# Shaping a nanobody against an Adhaeribacter DUF4907 protein

The target, a DUF4907 domain-containing protein from Adhaeribacter: MLKTFKSLLLLTFVFSMITGCEGLEKTDKIRSEVLTEVKGKSLVYEMYLTGLDKYRYVYKLAGPQDTTQLFETSFTDASGNYASMELEQTRKGLKIILDRPIEKQTKTVEGVTFELEGTK

The starting binder, a 117-residue nanobody: QVQLQESGGGLVQPGGSLRLSCAASGSISSLNIVGWYRQAPGKQREPVAISLGGDTLRYAEPVKGRFTISRDNAQNKVYLQMNSLKPEDTAVYYCWLFSMREGRGSWGQGTQVTVSS

Computed backbone of the complex, before any changes:
Amino acid sequence: MLKTFKSLLLLTFVFSMITGCEGLEKTDKIRSEVLTEVKGKSLVYEMYLTGLDKYRYVYKLAGPQDTTQLFETSFTDASGNYASMELEQTRKGLKIILDRPIEKQTKTVEGVTFELEGTK
Amino acid sequence: QVQLQESGGGLVQPGGSLRLSCAASGSISSLNIVGWYRQAPGKQREPVAISLGGDTLRYAEPVKGRFTISRDNAQNKVYLQMNSLKPEDTAVYYCWLFSMREGRGSWGQGTQVTVSS
């Protein structure tokens, strides 16, 4: 039982952003960036400004045929500055450290354990 | 590195109006988010109004209907028209610019607005 279901879910988001639902999320997404490559896929985050000072970050592992959402996190930040991120290799995978107060999250995809944590 | 310079602050009576201006050292385009923040004594800096590319404007609830953000791309300026001013609007007002392309924000030095009898 293959997981083309995940590919369809991502393609639906991509189609929505391209074909007609672009207006629904277009004004909120203010940046997208490839952080690194992992096993032939791109680790990407998307930054949304969903209020005056409320941000939503979505982390994805984007491959040629599918994309898997790893994490979604939100925070309020009146600093108006770009939040820095650090990537740290771990024994089982990769840790993303976001310079913001967020809850820790962990997800394993294809034998790679991804961790997202903030600064306390 | 974009530099921002605010002007137009001052002392005004309650009910009065002020227009703040912000001059940017570089071009302002639809790939820039621009805005105004303020910081009252003893409080954290807070957003007041922002202008996203594509004509989206957002305002803090206490200023809705009284303040208007606008921009003049030909002159690289951002404005905040402040009407019906209240003592609670007393703060240092900061111009803010974020580059969506570069992922960087820039701040001005601030201009004092004082609303007092």

The site combines strand residues of the target, notably Ile30 and Arg31, with loops around Asp28, Leu52 and Gly80. The nanobody's CDR3 rests on target Ile30 and makes backbone hydrogen bonds to Arg31. From CDR2, Arg58 forms a salt bridge with target Asp28, while framework residues cover the other two loops.

Numbering runs sequentially along each chain and follows no antibody scheme. All structures and binding outcomes here are computed, not measured.

## 1. Methionine 100 to phenylalanine

Placed in the starting design, methionine 100 to phenylalanine shifts predicted binding unfavorably. This CDR3 methionine lies against target Ile30 while its backbone bonds to Arg31. The variant cannot be placed reliably, so it is only an inference that a rigid ring fits less well than a flexible chain. Methionine stays.

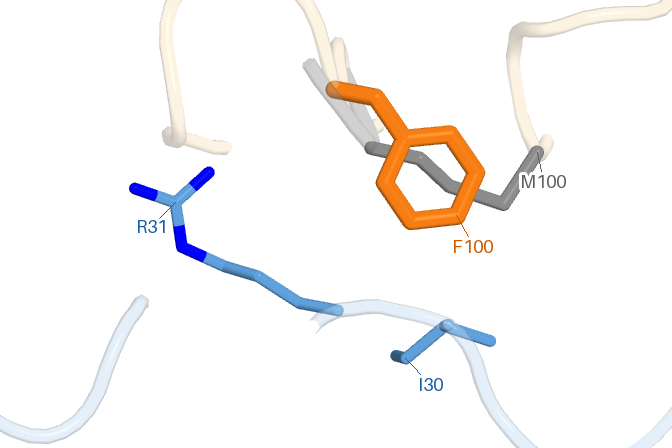
Methionine 100 to phenylalanine, overlaid on the earlier pose, with the old side chain gray, the new one orange, and target Ile30 and Arg31 blue. Throughout, dashed lines are the polar contacts of just the one model drawn; some don't hold up in repeat predictions, and the text doesn't count them.

## 2. Glycine 105 to isoleucine

With glycine 105 to isoleucine, the modelled interaction benefits. Glycine, late in CDR3, only grazes target Gly80, whereas isoleucine settles against Asn81 and Tyr82, probably burying nonpolar surface that glycine leaves open. The framework adjusts too, with binder Arg45 replacing Trp107 as hydrogen-bond partner to the target's Ser79 backbone. This candidate becomes the current lead.

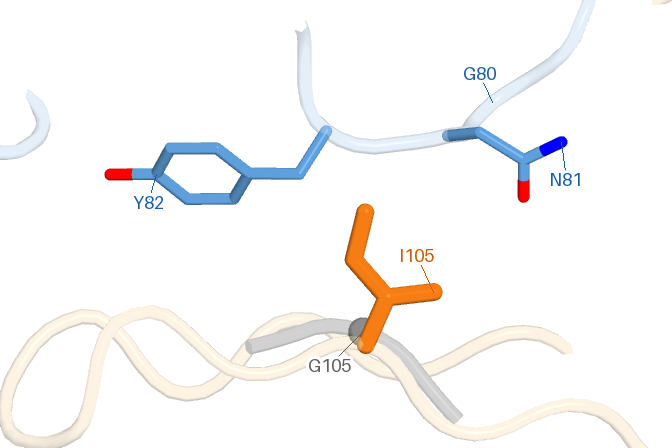
Glycine 105 to isoleucine beside target Gly80, Asn81 and Tyr82, with the old binder overlaid on the new pose.

## 3. Leucine 31 to threonine, methionine 100 to tryptophan

Following leucine 31 to threonine and methionine 100 to tryptophan, predicted binding is sharply reduced. Leu31, in CDR1, has no steady target contact to lose, and the variant yields no trustworthy pose. A second aromatic replacing methionine beside target Ile30 is the natural suspect, though the CDR1 change may contribute. Both are dropped.

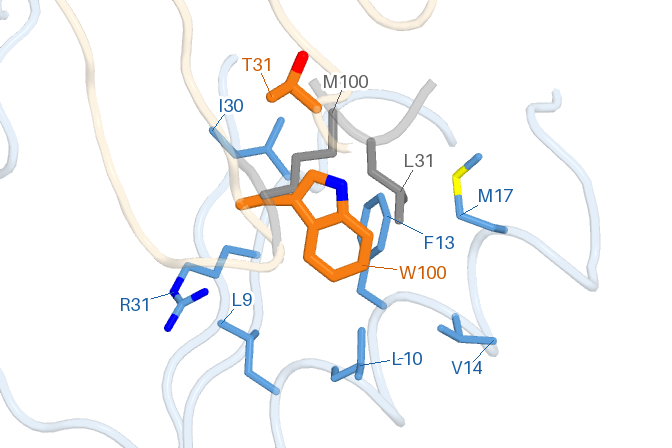
Methionine 100 to tryptophan and leucine 31 to threonine, overlaid on the earlier pose, with target residues including Phe13, Ile30 and Arg31.

## 4. Threonine 56 to asparagine, glutamate 102 to threonine

For threonine 56 to asparagine with glutamate 102 to threonine, we'd expect stronger binding than the current lead's. Before and after, CDR2 position 56 only brushes target Thr27, and CDR3 position 102 only brushes target Arg31. Binder Ile50 even loses its contact with target Leu49, so the contacts don't explain the gain. Both mutations are carried forward.

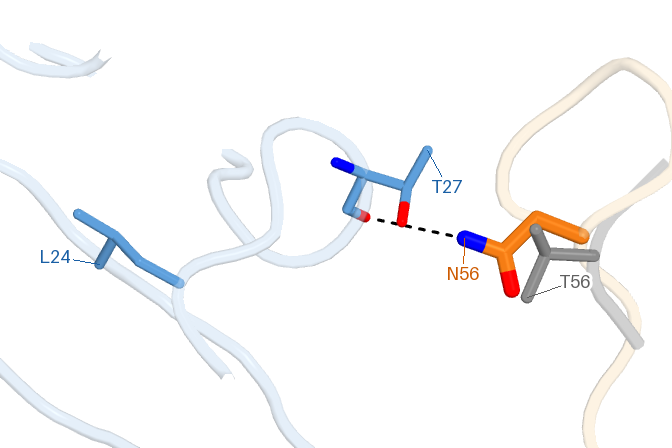
Threonine 56 to asparagine, with target Leu24 and Thr27.

## 5. Leucine 52 to methionine, tyrosine 59 to proline

After leucine 52 to methionine and tyrosine 59 to proline, the target is predicted to be bound far worse than by the current lead. Both CDR2 residues are peripheral: binder Leu52 skims target Ile30, and binder Tyr59 skims the target's own Leu52. No dependable pose emerges. Proline removes a backbone hydrogen-bond donor and might distort the strand carrying binder Arg58, but its effect isn't isolated. Neither is kept.

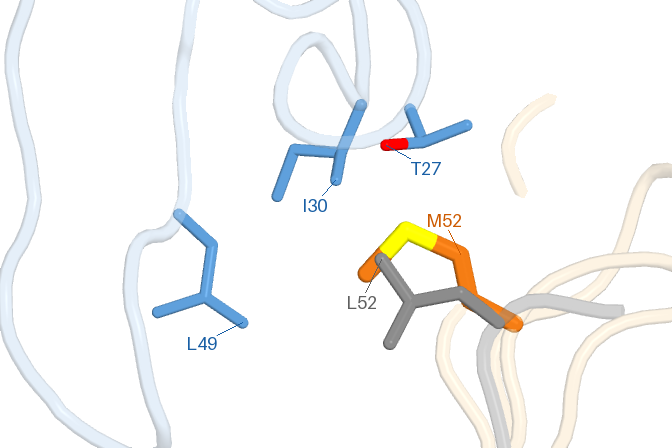
Leucine 52 to methionine, overlaid on the earlier pose, with target Thr27, Ile30 and Leu49.

## 6. Phenylalanine 98 to leucine, isoleucine 105 to threonine

Computed affinity after phenylalanine 98 to leucine and isoleucine 105 to threonine is about unchanged. The smaller leucine gives up the ring's packing against target Ile30 and Tyr82. Threonine trades isoleucine's packing for hydrogen bonds to the backbone of target Gly80 and Tyr82, and binder Arg104 now leans on that tyrosine. Gains and losses may cancel, and the current lead stands.

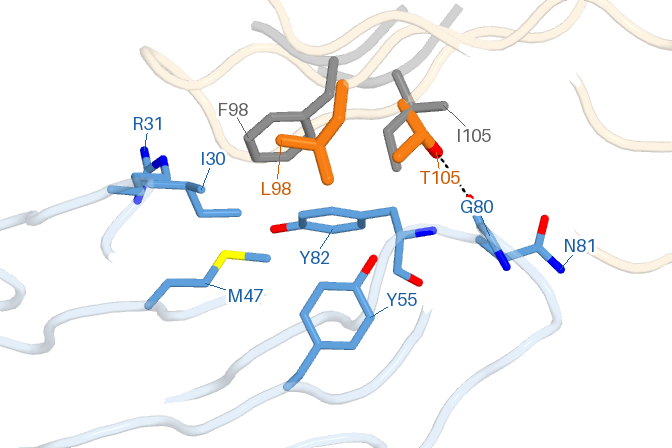
Isoleucine 105 to threonine and phenylalanine 98 to leucine, with target residues including Ile30, Met47, Gly80 and Tyr82.

## 7. Asparagine 56 to tryptophan, phenylalanine 98 to isoleucine

Placed in the current lead, asparagine 56 to tryptophan and phenylalanine 98 to isoleucine shift predicted binding very unfavorably. The pair adds bulk near target Thr27 and removes the ring spanning target Ile30 and Tyr82. Either could be costly, but the modelled complex is too uncertain to interpret. Both are discarded.

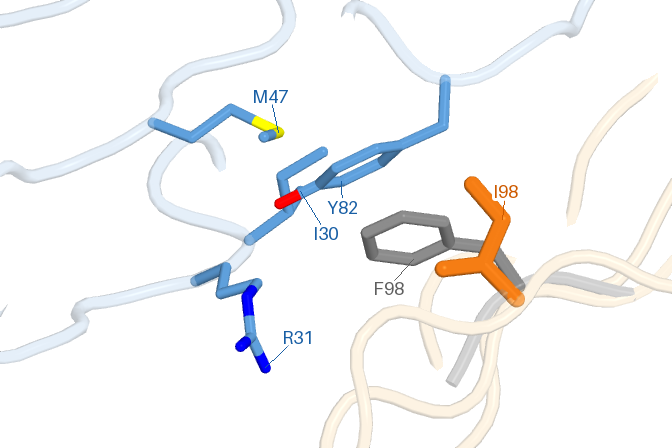
Phenylalanine 98 to isoleucine, overlaid on the earlier pose, with target Ile30, Arg31, Met47 and Tyr82.

## 8. Methionine 100 to arginine, isoleucine 105 to proline

With methionine 100 to arginine and isoleucine 105 to proline, the modelled interaction benefits. Arginine, long and flexible like methionine, preserves the packing on target Ile30 and the backbone bond to Arg31, and adds a hydrogen bond to the Ile30 backbone. Proline still covers target Asn81 and Tyr82 and may stiffen CDR3. Nearby, binder Phe98 reaches target Met47, and binder Arg104 meets target Tyr82. The credit can't be divided, and both mutations enter the current lead.

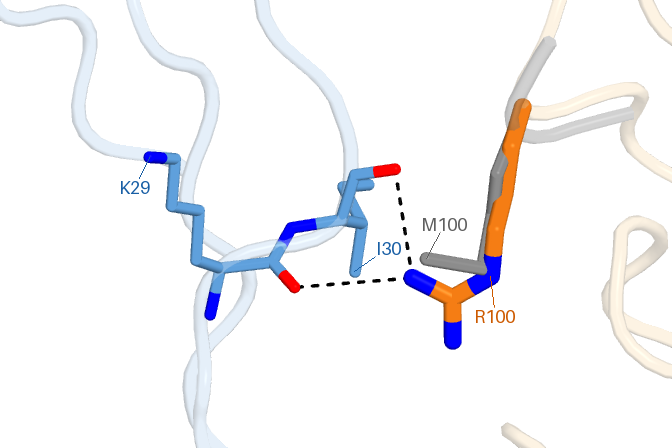
Methionine 100 to arginine, with target Lys29 and Ile30.

## 9. Tyrosine 59 to arginine, glycine 103 to phenylalanine

Following tyrosine 59 to arginine and glycine 103 to phenylalanine, predicted binding is greatly reduced. Position 59 stays marginal, while the new CDR3 ring presses on target Arg31, Met47 and Tyr82, where glycine made little contact. However, binder Phe98 leaves target Ile30, and binder Arg45 loses its bonds to target Ser79 and Asn81. The ring may win its contacts by displacing more useful ones. The pair is set aside.

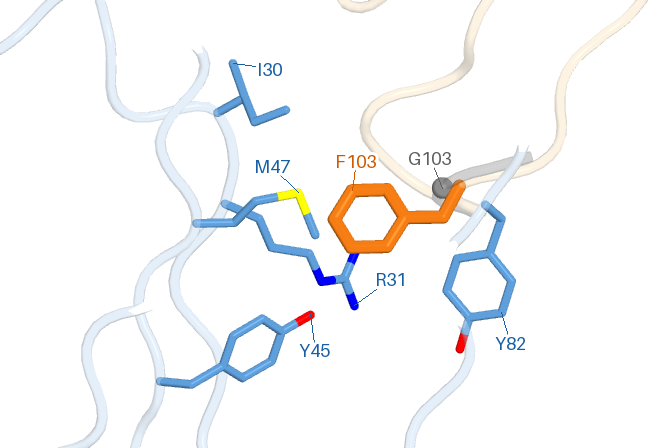
Glycine 103 to phenylalanine near target Arg31, Met47 and Tyr82, with the old binder overlaid on the new pose.

## 10. Arginine 101 to leucine

For arginine 101 to leucine, we'd expect binding on par with the current lead's. Either residue bonds to target Arg31 through its backbone, which probably explains why losing the charge matters so little. Arginine is retained.

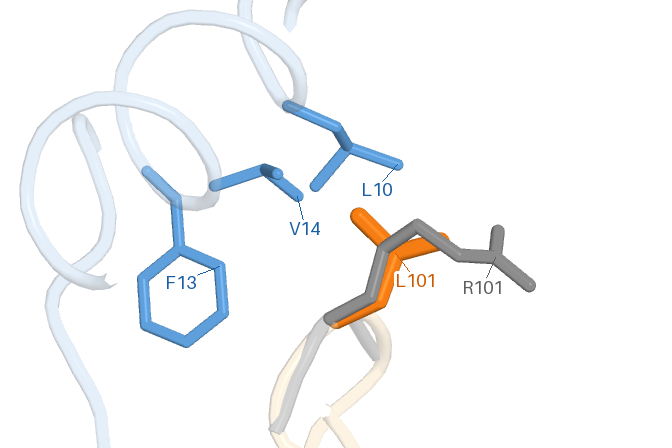
Arginine 101 to leucine, with target Leu10, Phe13 and Val14 and the old binder overlaid on the new pose.

## 11. Asparagine 56 to threonine, proline 105 to serine

After asparagine 56 to threonine and proline 105 to serine, the target is predicted to be bound less well. In the current lead, Asn56 now lies against target Lys26 and bonds to the Thr27 backbone, and threonine does neither. Serine bonds to the target's Gly80 backbone but forfeits proline's packing on Asn81 and Tyr82. Either loss could account for the result, and neither mutation is kept.

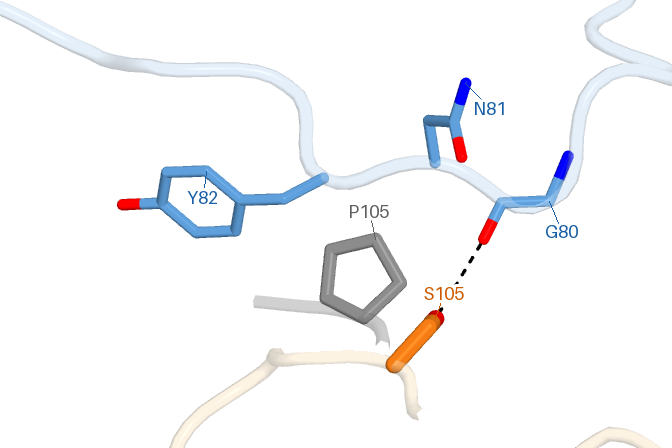
Proline 105 to serine, with target Gly80, Asn81 and Tyr82.

## 12. Asparagine 56 to glutamine, arginine 58 to glutamine

Computed affinity after asparagine 56 to glutamine and arginine 58 to glutamine is reduced. Binder Gln58 still sits on target Gly51 and Leu52 and bonds to the latter's backbone, but it loses the Asp28 salt bridge and the bonds to the Leu49 and Gly51 backbone. Binder Gln56, one carbon longer than asparagine, loses the hold on target Lys26 and Thr27. Both changes plausibly loosen CDR2, and both are dropped.

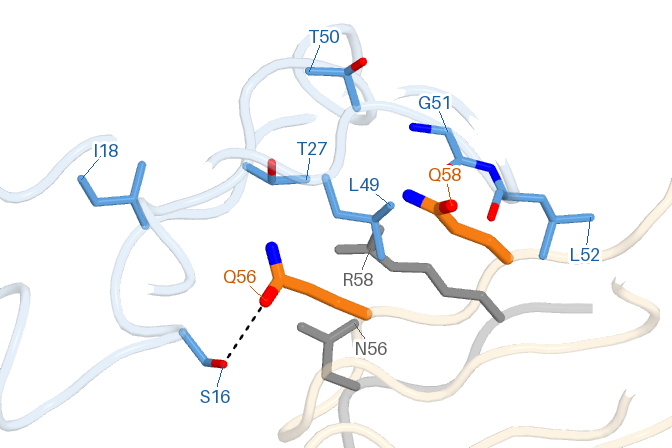
Arginine 58 to glutamine and asparagine 56 to glutamine, with target residues including Thr27, Leu49, Gly51 and Leu52.

## 13. Glycine 103 to serine

Placed in the current lead, glycine 103 to serine shifts predicted binding unfavorably. Serine gains packing and a hydrogen bond at target Arg31, but binder Thr102 loses the backbone bond it now makes to that residue. Binder Arg104 also leaves target Tyr82, and binder Arg45 releases target Asn81. Even a small side chain seems to disturb this turn, so glycine stays.

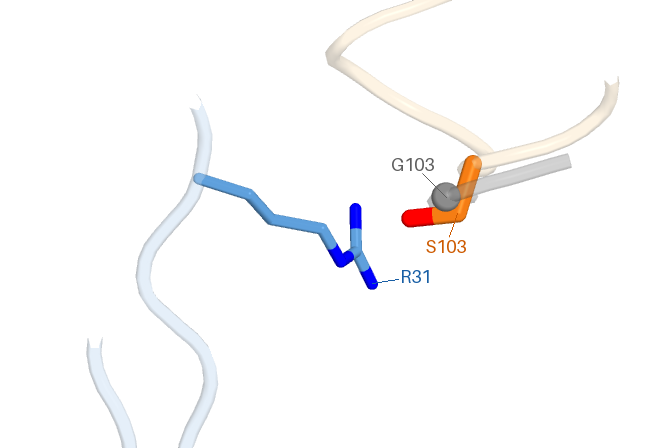
Glycine 103 to serine, with target Arg31.

## 14. Proline 105 to phenylalanine

With proline 105 to phenylalanine, the modelled interaction suffers. The larger ring still covers target Asn81 and Tyr82, but binder Arg45 loses its bonds to target Ser79 and Asn81, and binder Arg104 comes off target Tyr82. Since isoleucine was accommodated here, the likely problem is size. Proline remains.

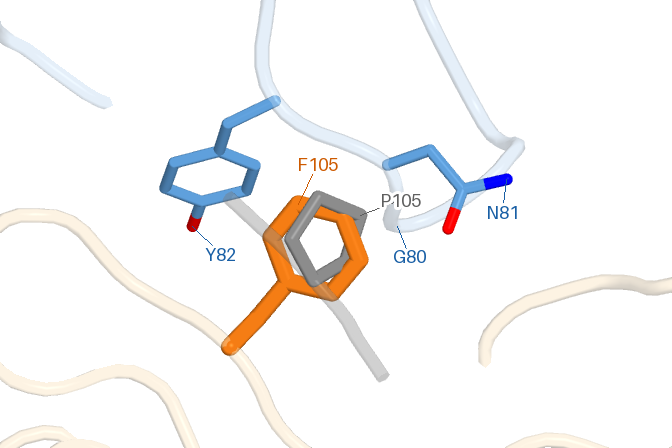
Proline 105 to phenylalanine, with target Gly80, Asn81 and Tyr82.

## 15. Aspartate 55 to tryptophan, tryptophan 96 to serine

Following aspartate 55 to tryptophan and tryptophan 96 to serine, predicted binding is reduced. In CDR2, Asp55 hardly reaches target Lys26, and tryptophan finds no steady partner. At the base of CDR3, serine loses tryptophan's bond to the target's Gly80 backbone, and binder Phe98 shifts from target Ile30 and Met47 to Tyr82. That points to position 96 without proving it. Neither mutation is kept.

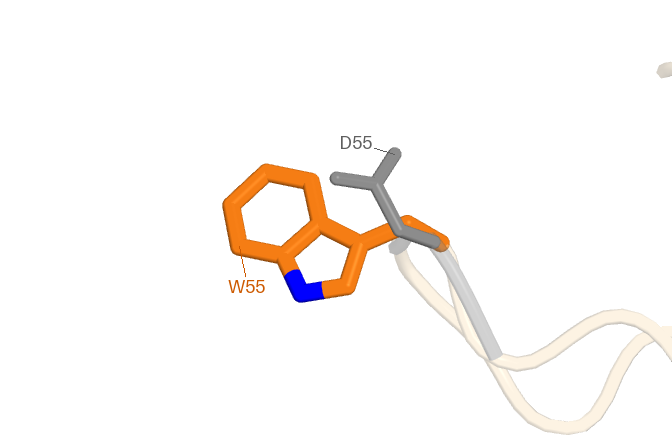
Aspartate 55 to tryptophan, with no target residue near enough to draw.

## 16. Asparagine 56 to aspartate, tryptophan 96 to histidine

For asparagine 56 to aspartate with tryptophan 96 to histidine, we'd expect binding about level with the current lead's. Histidine, which also has a ring NH, preserves the bond to the target's Gly80 backbone. Aspartate loses the bond to target Thr27 but stays against Lys26, whose opposite charge may compensate. Some contacts elsewhere lapse, including binder Arg45 with target Asn81 and binder Phe98 with target Ile30, so neither seems decisive alone. The current lead stands.

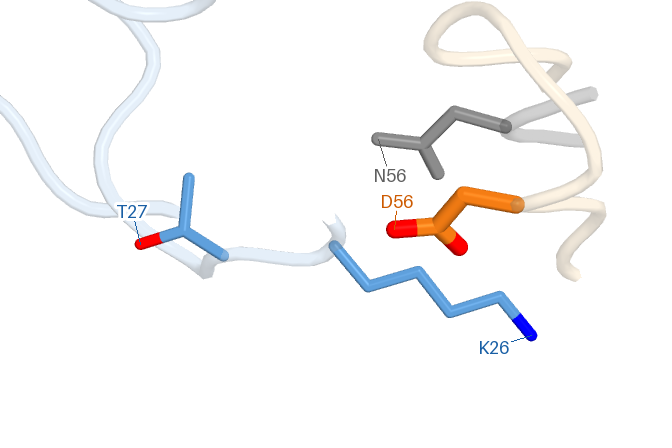
Asparagine 56 to aspartate, with target Lys26 and Thr27.

## 17. Asparagine 56 to threonine, arginine 104 to glutamate

After asparagine 56 to threonine and arginine 104 to glutamate, the target is predicted to be bound worse than by the current lead. Threonine again gives up the grip on target Lys26 and Thr27. Glutamate, shorter than arginine and oppositely charged, scarcely reaches target Tyr82. Either could be responsible, and both are dropped.

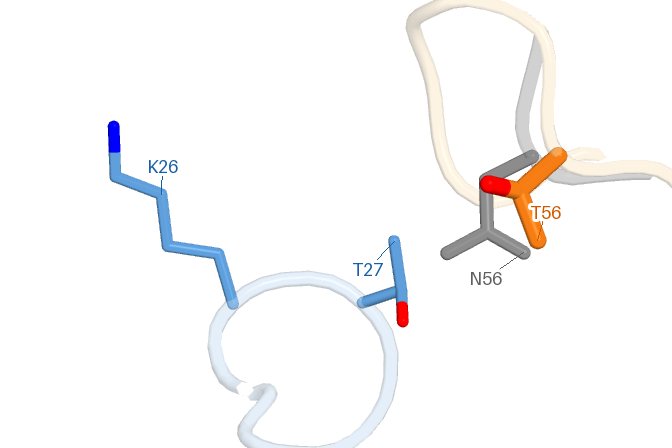
Asparagine 56 to threonine, with target Lys26 and Thr27.

## 18. Arginine 58 to alanine

Computed affinity after arginine 58 to alanine is reduced. Alanine still touches target Leu52 but cannot pair with Asp28 or bond to the Leu49 and Gly51 backbone. Made alone, this mutation shows that the arginine contributes in the model, probably through its charged, hydrogen-bonding tip, as the glutamine candidate also suggests. Arginine stays.

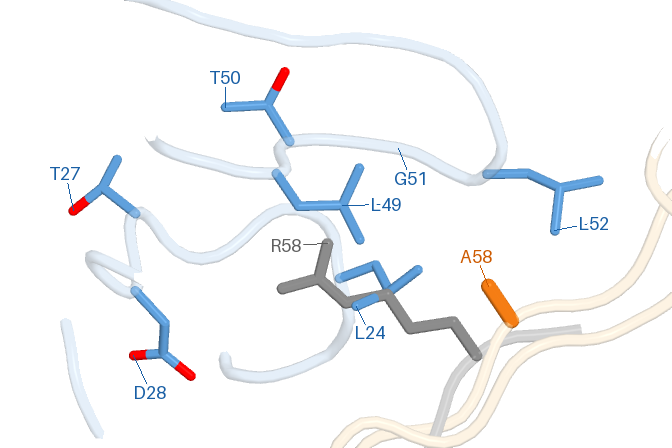
Arginine 58 to alanine, with target residues including Asp28, Leu49, Gly51 and Leu52.

## The final design and what the target wants

The best design is candidate 8: QVQLQESGGGLVQPGGSLRLSCAASGSISSLNIVGWYRQAPGKQREPVAISLGGDNLRYAEPVKGRFTISRDNAQNKVYLQMNSLKPEDTAVYYCWLFSRRTGRPSWGQGTQVTVSS

It carries threonine 56 to asparagine, methionine 100 to arginine, glutamate 102 to threonine and glycine 105 to proline. It is predicted to bind far better than the starting nanobody, with a confidently modelled interface.

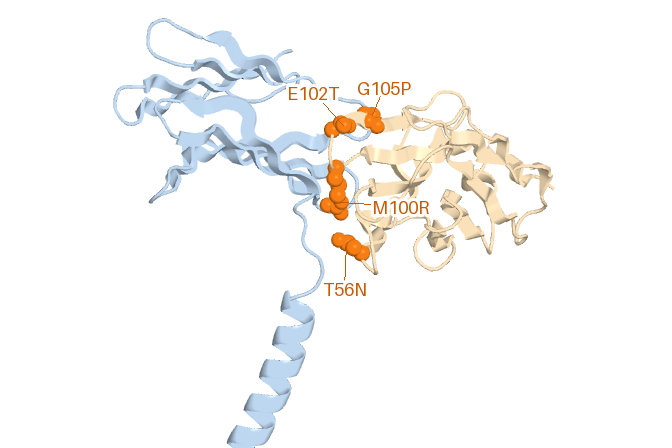
The final complex, with the target pale blue, the binder pale orange, and side chains that differ from the start as orange spheres.

In CDR2, the predictions favor arginine at 58, tying target Asp28 to the backbone around Leu49 and Gly51. They lean toward asparagine, or perhaps aspartate, at 56 beside target Lys26, though that position never changes alone.

In CDR3, they favor a ring that donates a hydrogen bond from 96 to target Gly80, phenylalanine at 98 against target Ile30 and Met47, and a long, flexible side chain such as arginine at 100. Much of that evidence comes from paired mutations, one of which tolerates leucine at 98. Binder positions 101 and 102 hold target Arg31 through their backbones. Against target Asn81 and Tyr82, a medium-sized nonpolar residue, proline or isoleucine, suits 105, supported by binder Arg104 and framework Arg45.

The predictions argue against aromatics at 100 or 105, shortening binder Arg58, and replacing binder Gly103. Changes to binder Tyr59 also deserve caution, although neither is tested alone. Above all, a new contact is a poor bargain in these models when it costs the neighboring residues theirs.